The target is a PqqD family protein from Sellimonas.

Target sequence: MKIRENLMLCRLGEEFVIVFADKKGDSPRDPIVLNQMESVFWKMFRKGMTPDAIRRQIQEEYDVEPDVLEADWEEFLEKLRANKMLDEIDS

Starting binder sequence: MSEEEYRREILADILYNLVRGIIFAKREIEKLEKAKAEGEISDEEAERLIEKAQRSIPLNERLINKLIKAVETGDVELDPPPPSPEELQ

Predicted structure:
Amino acid sequence: MKIRENLMLCRLGEEFVIVFADKKGDSPRDPIVLNQMESVFWKMFRKGMTPDAIRRQIQEEYDVEPDVLEADWEEFLEKLRANKMLDEIDS
Amino acid sequence: MSEEEYRREILADILYNLVRGIIFAKREIEKLEKAKAEGEISDEEAERLIEKAQRSIPLNERLINKLIKAVETGDVELDPPPPSPEELQ
């Protein structure tokens, strides 16, 4: 499971926006807005880090409870899946 | 290509796709109104789909405005980042 190749994250001030860099597009897709923690998840996941590695690094760098982090991660994945931003081939 | 040129190309693509989002939403509304008038879909389904398409317009307009402000203030970041000058050699 990984983020699809045709996606880019763009920070515009304090907002983070996922945009489709697909120039073949039949229909444009509405951009998806991420909050700051979701942008951190995105950047680490895009680099190929596993969920366990992401969780460990975030707990070292941020003051967050492990169960809150797990819930936030699941919510992030669900958001990506609902917007068809995940490539499930490797799962 | 320089990092500045790469950044400009990506930002131009983003802007173009935001504008396309507005154009396609307006076209989708026109198609749905026609399909409703011709009885190809129910009034309720047409109204639901039209409302969804209508919401796309202010979303894309808001993001166009944020892009303009971010470019004006230099407060833009791309991921993946632009290739370095060494990578372009």
């Amino acid at each position: 499971m990984k983020i699809r190749e045709n996606l880019m994250l763009c920070r515009l001030g304090e907002e983070f926006v996922i945009v489709f860099a697909d120039k073949k597009g039949d229909s444009p897709r509405d951009p998806i807005v991420l909050n700051q923690m979701e942008s951190v998840f995105w950047k680490m996941f895009r680099k190929g880090m596993t969920p366990d590695a992401i969780r460990r690094q975030i707990q070292e760098e941020y003051d967050v409870e492990p169960d809150v982090l797990e819930a936030d991660w699941e919510e992030f994945l669900e958001k990506l899946r609902a917007n068809k931003m995940l490539d499930e081939i490797d799962s | 290509m320089s990092e500045e040129e790469y950044r400009r190309e990506i930002l131009a693509d983003i802007l173009y796709n935001l504008v396309r989002g507005i154009i396609f939403a307006k076209r989708e509304i026109e198609k749905l109104e026609k399909a409703k008038a011709e009885g190809e879909i129910s009034d309720e389904e047409a109204e639901r789909l039209i409302e969804k398409a209508q919401r796309s317009i202010p979303l894309n307009e808001r993001l166009i405005n944020k892009l303009i402000k971010a470019v004006e203030t230099g407060d833009v970041e791309l991921d993946p980042p632009p290739p370095s000058p060494e990578e372009l050699q």

All structures and binding outcomes here are computed predictions, not measurements.

## Variant 1

Binder Pro83 and Ser84, in helix 3, have no lasting contact with the target. Introduce p.Pro83Ser and p.Ser84Phe and what you get is a predicted improvement in binding. Neither new residue settles against the target in this model. Elsewhere, binder Phe24 reaches target Asp26 and binder Pro80 eases off target Met8, which does not clearly explain the gain. This variant becomes the incumbent, the design on which further mutations are made.

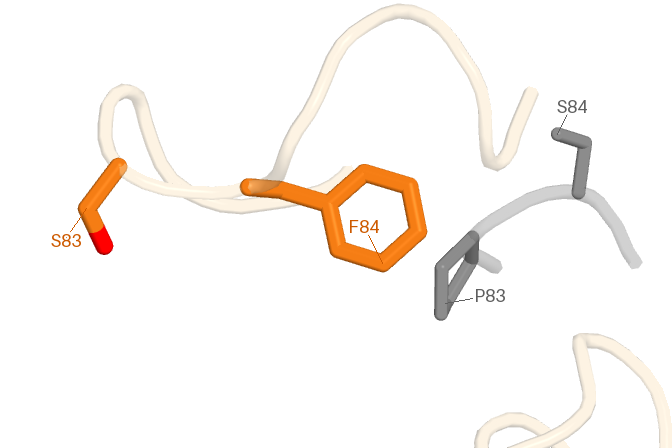
Mutations p.Pro83Ser and p.Ser84Phe, with the old binder overlaid on the new pose, old side chains gray and new ones orange; target residues, blue in close-ups, are too distant to appear. Only one of the repeated predictions is pictured each time, with dashes for its possible hydrogen bonds; only those that persist from model to model count as bonds in the text.

## Variant 2

This variant combines p.Arg20Glu, p.Arg62Ile and p.Glu77Asp. Binder Arg20 hydrogen-bonds to the backbone of target Gly25 and rests on target Pro28, while binder Arg62 and Glu77 form salt bridges with target Glu15 and Arg11, respectively. After these mutations, the binder is predicted to bind more loosely. Glu20 only grazes target Pro28, Ile62 leaves the interface, and Asp77 keeps the backbone hydrogen bond to target Arg11 without the salt bridge. Any of these losses could contribute. The incumbent stays.

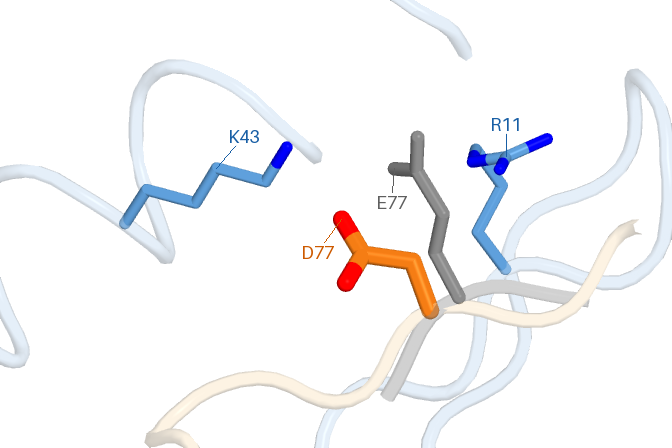
Mutation p.Glu77Asp beside target Arg11 and Lys43.

## Variant 3

Mutations p.Arg62Lys, p.Glu77Ala and p.Pro81Ala replace the binder's salt-bridge partners for target Glu15 and Arg11, along with a loop proline lying against target Met8. With these in place, the binder is predicted to bind the target more loosely. Lys62 hardly reaches target Glu15, Ala77 stays against target Arg11 but cannot pair with its charge, and Ala81 loses contact. Weaker charge pairing is a plausible cause, though no mutation is isolated. The incumbent stays.

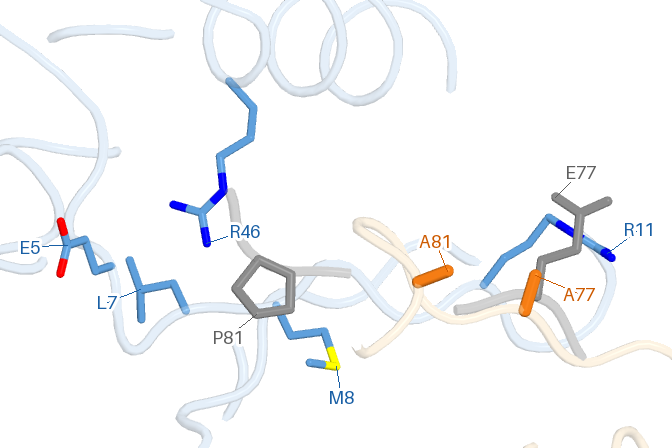
Mutations p.Glu77Ala and p.Pro81Ala with target Glu5, Leu7, Met8, Arg11 and Arg46.

## Variant 4

Binder Asp75, in the loop before the strand, forms a salt bridge with target Arg11 and sits against target Gly13, sharing a backbone hydrogen bond with it. Introduce p.Asp75Asn and predicted binding declines. Asn75 retains only the backbone bond. Since the amide is nearly the same size as the acid, the missing negative charge is the likely cause. The incumbent is unchanged.

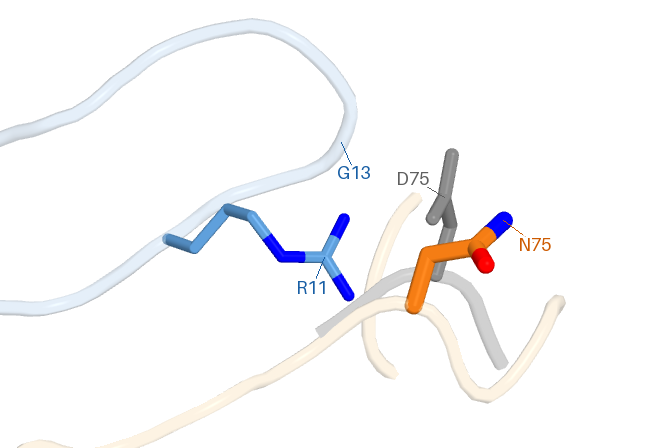
Mutation p.Asp75Asn beside target Arg11 and Gly13.

## Variant 5

In helix 2, binder Lys66 lies against target Leu12 and Glu15. After p.Lys66Tyr, the binder is expected to bind more loosely. Tyr66 keeps target Leu12 but loses Glu15, and binder Arg20 and Phe24 lose packing while binder Asn60 and Pro80 gain some. A flexible, positive side chain may suit this partly acidic patch better than a ring. The mutation is dropped.

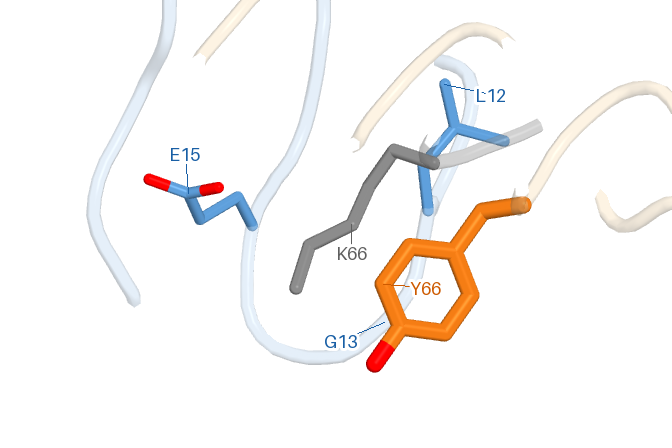
Mutation p.Lys66Tyr with target Leu12, Gly13 and Glu15.

## Variant 6

Binder Gly21, in helix 1, only brushes target Pro28. Once p.Gly21Arg is made, the binder is predicted to bind the target more tightly. Arg21 lies along target Pro28, Arg29 and Asp30 and forms a salt bridge with that aspartate. The long side chain probably fills vacant space while delivering a complementary charge. This variant becomes the incumbent.

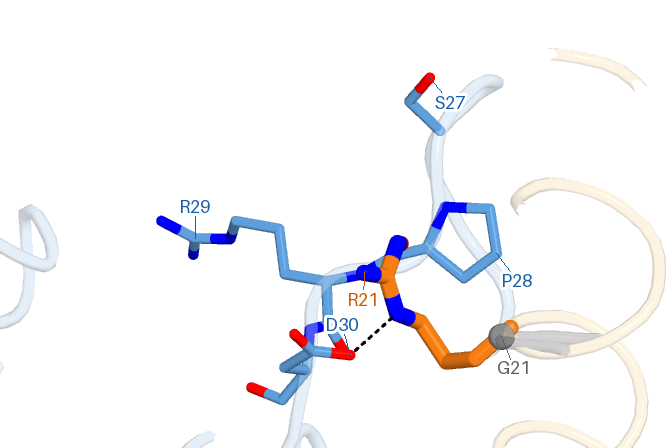
Mutation p.Gly21Arg with target Ser27, Pro28, Arg29 and Asp30.

## Variant 7

In the incumbent, binder Pro81 has no persistent target contact. Introduce p.Pro81Leu and what you get is essentially no shift in predicted binding. Leu81 also stays clear of the target, which may explain the tolerance, although binder Pro80 and Pro82 now meet target Arg46 and Met8, respectively. The incumbent keeps Pro81.

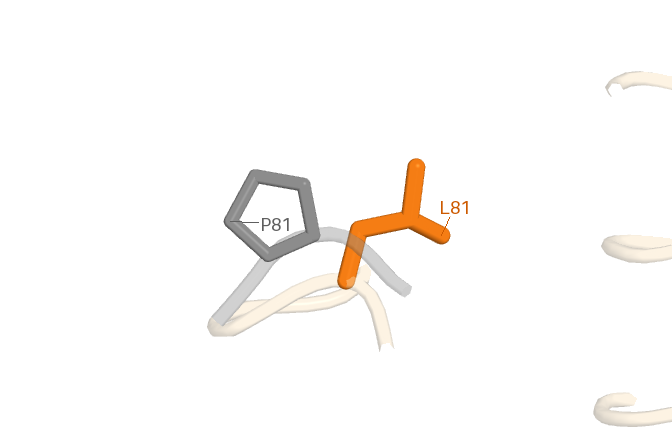
Mutation p.Pro81Leu, with no target residue near enough to draw.

## Variant 8

The mutations are p.Phe24Asn, p.Glu77Ser and p.Pro80Ala. Binder Phe24 covers target Ser27 and Pro28, binder Glu77 pairs with target Arg11, and binder Pro80 skims target Leu7, Met8 and Arg46. After these changes, the binder is expected to bind far more loosely. Asn24 loses contact, Ser77 offers target Arg11 a hydrogen bond in place of the salt bridge, and Ala80 grazes target Met8. Binder Ser56, Leu59 and Asn60 also release target Asp30. Together these losses seem to outweigh new packing elsewhere. The incumbent stays.

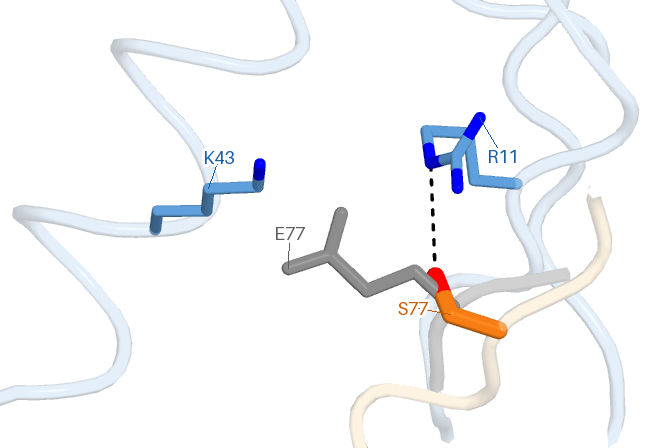
Mutation p.Glu77Ser beside target Arg11 and Lys43.

## Variant 9

Binder Ile14, in helix 1, rests on target Val19. With p.Ile14Val in place, the binder is modelled to bind the target more loosely. Val14 touches the same residue, so the contacts alone do not explain the decline; the smaller side chain may fill this hydrophobic spot less snugly. Ile14 is retained.

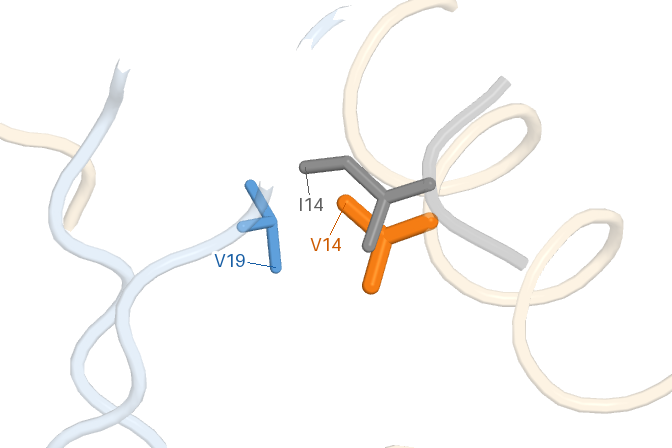
Mutation p.Ile14Val against target Val19.

## Variant 10

Binder Leu18, in helix 1, lies on target Pro31, while binder Leu11 and Pro85 have no stable target partner. Introduce p.Leu11Ile, p.Leu18Met and p.Pro85Phe and predicted binding improves. Met18 still meets target Pro31, and Ile11 and Phe85 remain off the interface. Flexible methionine may fit the proline ring better, but the unchanged contacts cannot assign credit. All three mutations enter the incumbent.

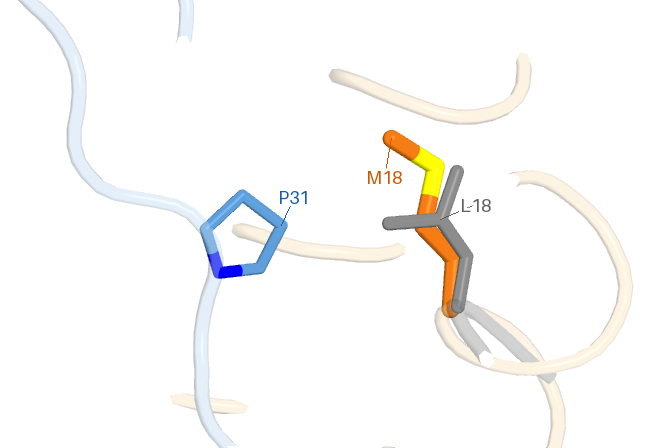
Mutation p.Leu18Met against target Pro31.

## Variant 11

On the binder's strand, Glu77 holds target Arg11 through backbone hydrogen bonding, packing and a salt bridge. After p.Glu77Arg, the binder is expected to bind more loosely. Arg77 preserves the backbone bond and packing but puts like charges together, and binder Asp75 loses its own bridge to target Arg11 and its packing against target Gly13. Repulsion replacing attraction is the likely reason. The incumbent stays.

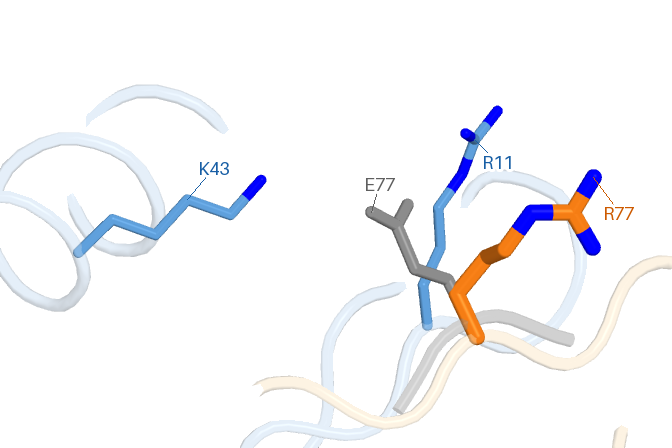
Mutation p.Glu77Arg beside target Arg11 and Lys43.

## Variant 12

Binder Asn60, in helix 2, hydrogen-bonds to target Asp30. Once p.Asn60Arg is made, the binder is predicted to bind the target far more loosely. Arg60 finds no lasting partner and the pose shifts: binder Ser56 loses target Asp30, and binder Arg21 slips off target Pro28 and Arg29. Despite its complementary charge, arginine is probably too bulky for this site. Asn60 is retained.

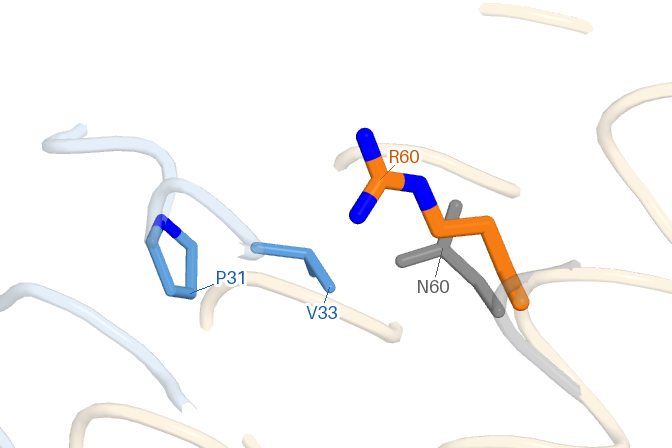
Mutation p.Asn60Arg near target Pro31 and Val33, with the old binder overlaid on the new pose.

## Variant 13

This variant carries p.Arg21Phe, p.Phe24Met and p.Asn60Ala. Binder Arg21 and Asn60 both engage target Asp30, and binder Phe24 covers target Ser27 and Pro28. Introduce these mutations and what you get is a large decline in predicted binding. In a shifted pose, Phe21 spans target Pro28 to Pro31, Met24 keeps only target Pro28, and Ala60 brushes target Pro31. Nonpolar packing apparently cannot replace the aspartate's polar partners, though the individual effects are not separated. The incumbent stays.

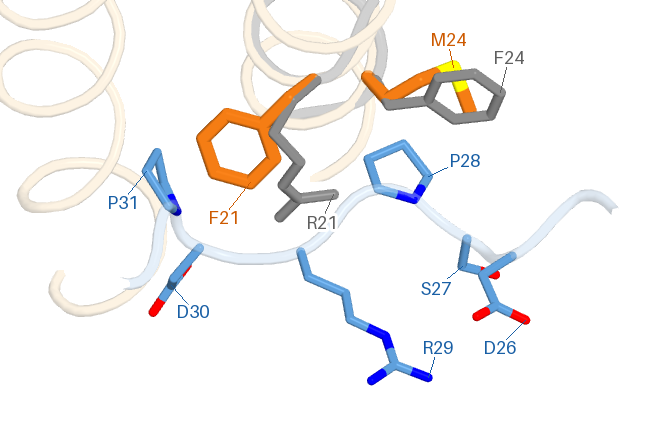
Mutations p.Arg21Phe and p.Phe24Met along the target loop from Asp26 to Pro31.

## Variant 14

The ring of binder Phe24, in helix 1, sits on target Ser27 and Pro28. After p.Phe24Tyr, the binder is expected to bind about as before. Tyr24 covers the same residues, suggesting that the ring does the work and the hydroxyl adds little. The incumbent keeps Phe24.

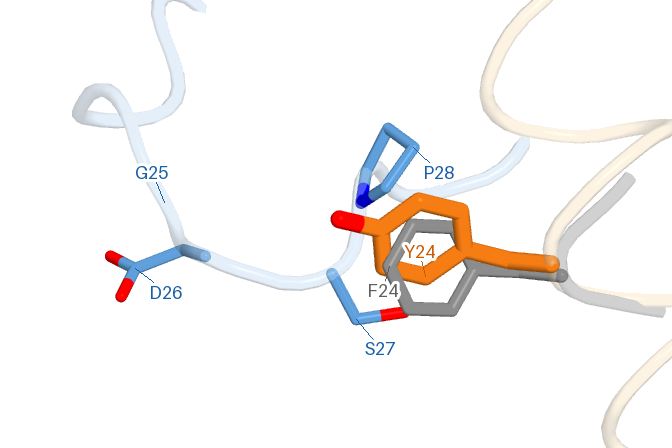
Mutation p.Phe24Tyr with target Gly25, Asp26, Ser27 and Pro28.

## Variant 15

Helix 1 receives p.Asn17Met, p.Arg20Tyr and p.Ala25Gly. Binder Asn17 grazes target Pro28, binder Arg20 rests on it, and binder Ala25 has no regular contact. With these mutations in place, the binder is predicted to bind the target much as before. Met17 reaches target Val19 and Pro28, and Tyr20 covers target Ser27 and Pro28, but binder Arg21 and Phe24 each lose some packing. Gains and losses may cancel. None of the mutations is kept.

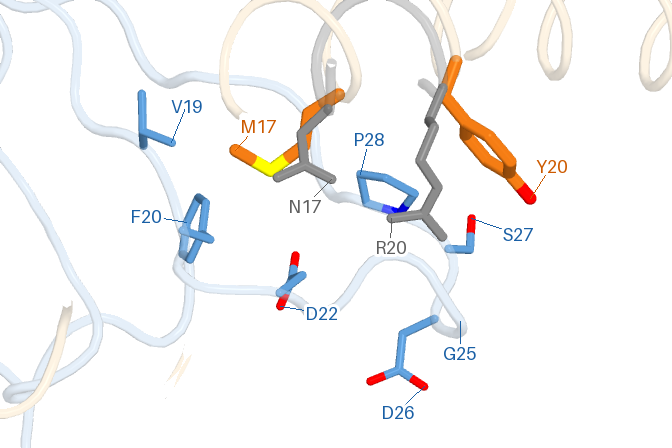
Mutations p.Arg20Tyr and p.Asn17Met with target residues including Val19, Ser27 and Pro28.

## Variant 16

Binder Ser56 hydrogen-bonds to target Asp30, and binder Lys66 now only skims target Leu12 and Glu15. Introduce p.Ser56Lys and p.Lys66Tyr and predicted binding declines sharply. The modelled pose is too uncertain for new contacts to be read. Tyr66 alone is predicted to be unfavorable in variant 5, and a long lysine may also crowd the site that serine occupies, but this is conjecture. The incumbent stays.

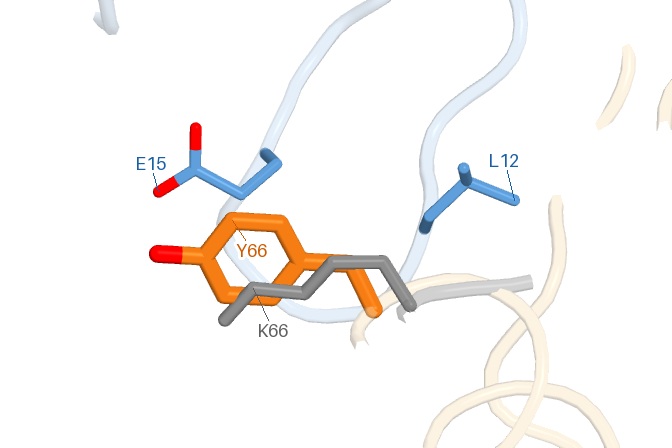
Mutation p.Lys66Tyr with target Leu12 and Glu15.

## Variant 17

The mutations are p.Ile14Val, p.Asn17Met and p.Glu87Ala. Binder Ile14 meets target Val19, binder Asn17 brushes target Pro28, and binder Glu87 has no settled partner. After these changes, the binder is expected to bind about as before. Val14 keeps its contact, Met17 spreads over target Val19, Ala21, Asp22 and Lys23, and Ala87 grazes target Asn6 and Ala21. Binder Tyr16 and Leu88 also reach target Lys23. The added contacts may offset the cost of Val14 seen in variant 9. The incumbent is unchanged.

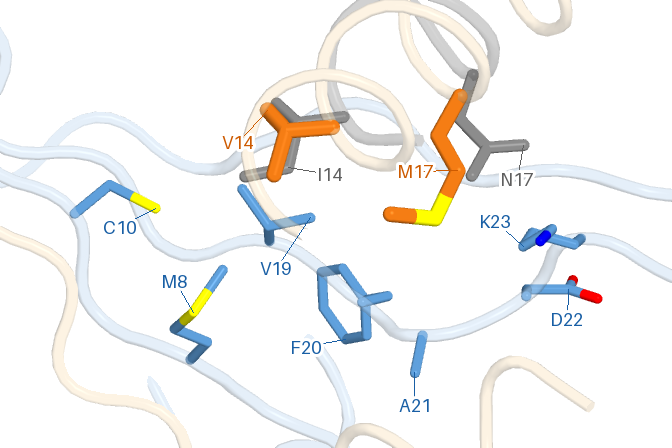
Mutations p.Asn17Met and p.Ile14Val with target Met8, Cys10 and Val19 through Lys23.

## Variant 18

This variant combines p.Tyr6Lys, p.Pro80Gly and p.Glu87Ala. Binder Tyr6 and Glu87 lack lasting contacts, and binder Pro80 just reaches target Met8. Once these mutations are made, the binder is predicted to bind the target more tightly. Lys6 stays off the interface, Gly80 skims target Leu7, Met8 and Arg46, and Ala87 settles against target Asn6. Binder Asn17 and Arg20 gain hydrogen bonds to the backbone of target Asp22 and Lys23, respectively. A more flexible loop may help helix 3 approach the target, but no single mutation can be credited. This variant becomes the incumbent.

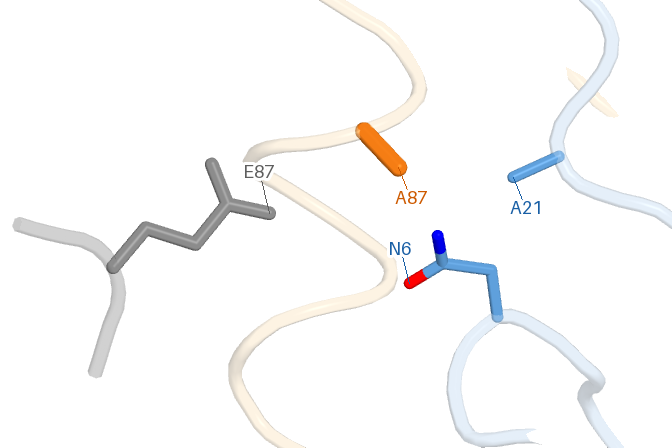
Mutation p.Glu87Ala near target Asn6 and Ala21, with the old binder overlaid on the new pose.

## Variant 19

Binder Arg21 runs along target Pro28 and Arg29 to form a salt bridge with target Asp30, while binder Glu77 pairs with target Arg11. Introduce p.Arg21Glu and p.Glu77Asp and what you get is a steep decline in predicted binding. Glu21 still touches the loop but brings negative charge close to target Asp30, and Asp77 again misses the salt bridge. Repulsion at one site and insufficient reach at the other probably combine. The incumbent stays.

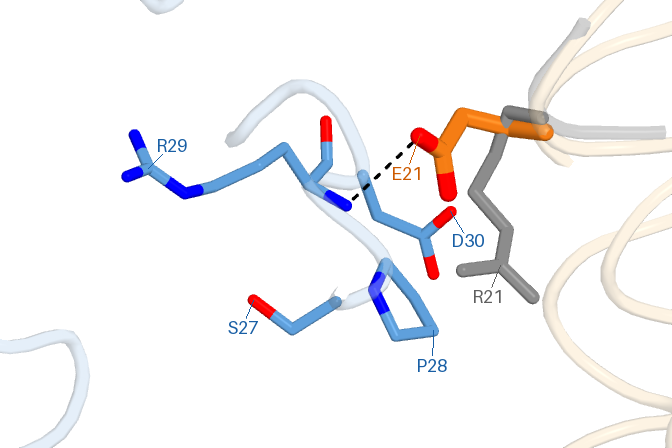
Mutation p.Arg21Glu with target Ser27, Pro28, Arg29 and Asp30.

## Final design

The best design overall is variant 18: MSEEEKRREIIADILYNMVRRIIFAKREIEKLEKAKAEGEISDEEAERLIEKAQRSIPLNERLINKLIKAVETGDVELDGPPSFFEALQ

It carries p.Tyr6Lys, p.Leu11Ile, p.Leu18Met, p.Gly21Arg, p.Pro80Gly, p.Pro83Ser, p.Ser84Phe, p.Pro85Phe and p.Glu87Ala. Its predicted binding is far better than the starting binder's, and its interface is modelled with confidence. Binder Phe84, without a partner when introduced, now lies against target Asn6, Leu7, Met8, Val19, Phe20 and Ala21.

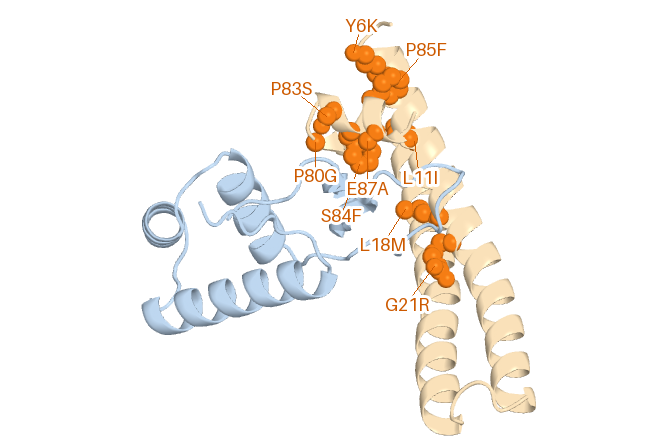
The final complex, with the target pale blue, the binder pale orange and side chains that differ from the start shown as orange spheres.

## What the predictions favor

Around target Asp30, the predictions favor arginine at binder position 21, the only gain traced to a single mutation, and compact hydrogen-bond donors at 56 and 60. Every steep predicted decline involves changing or detaching at least one of these residues. Nearby, target Ser27 and Pro28 suit an aromatic ring at binder position 24, either phenylalanine or tyrosine.

Along the binder's strand, which pairs with the backbone of target Leu9 and Arg11, the models favor acids facing that arginine: aspartate at 75 and the longer glutamate at 77. Near target Glu15 they favor binder Lys66 over tyrosine and, on evidence from combined mutations only, Arg62.

Hydrophobic packing completes the modelled interface, with binder Ile14 on target Val19, binder Met18 and Leu63 on target Pro31, and binder Leu67, Ala70 and Val76 on target Leu12. Binder Ile10, Leu78 and Phe84 gather around target Met8. Of these, only Ile14 is tested alone, and it is preferred to valine.

The predictions argue against placing like charges beside target Arg11 or Asp30, neutralizing the binder's acids at 75 and 77, shortening Glu77, or forcing long side chains into binder position 60 and probably 56, even when their charge looks complementary.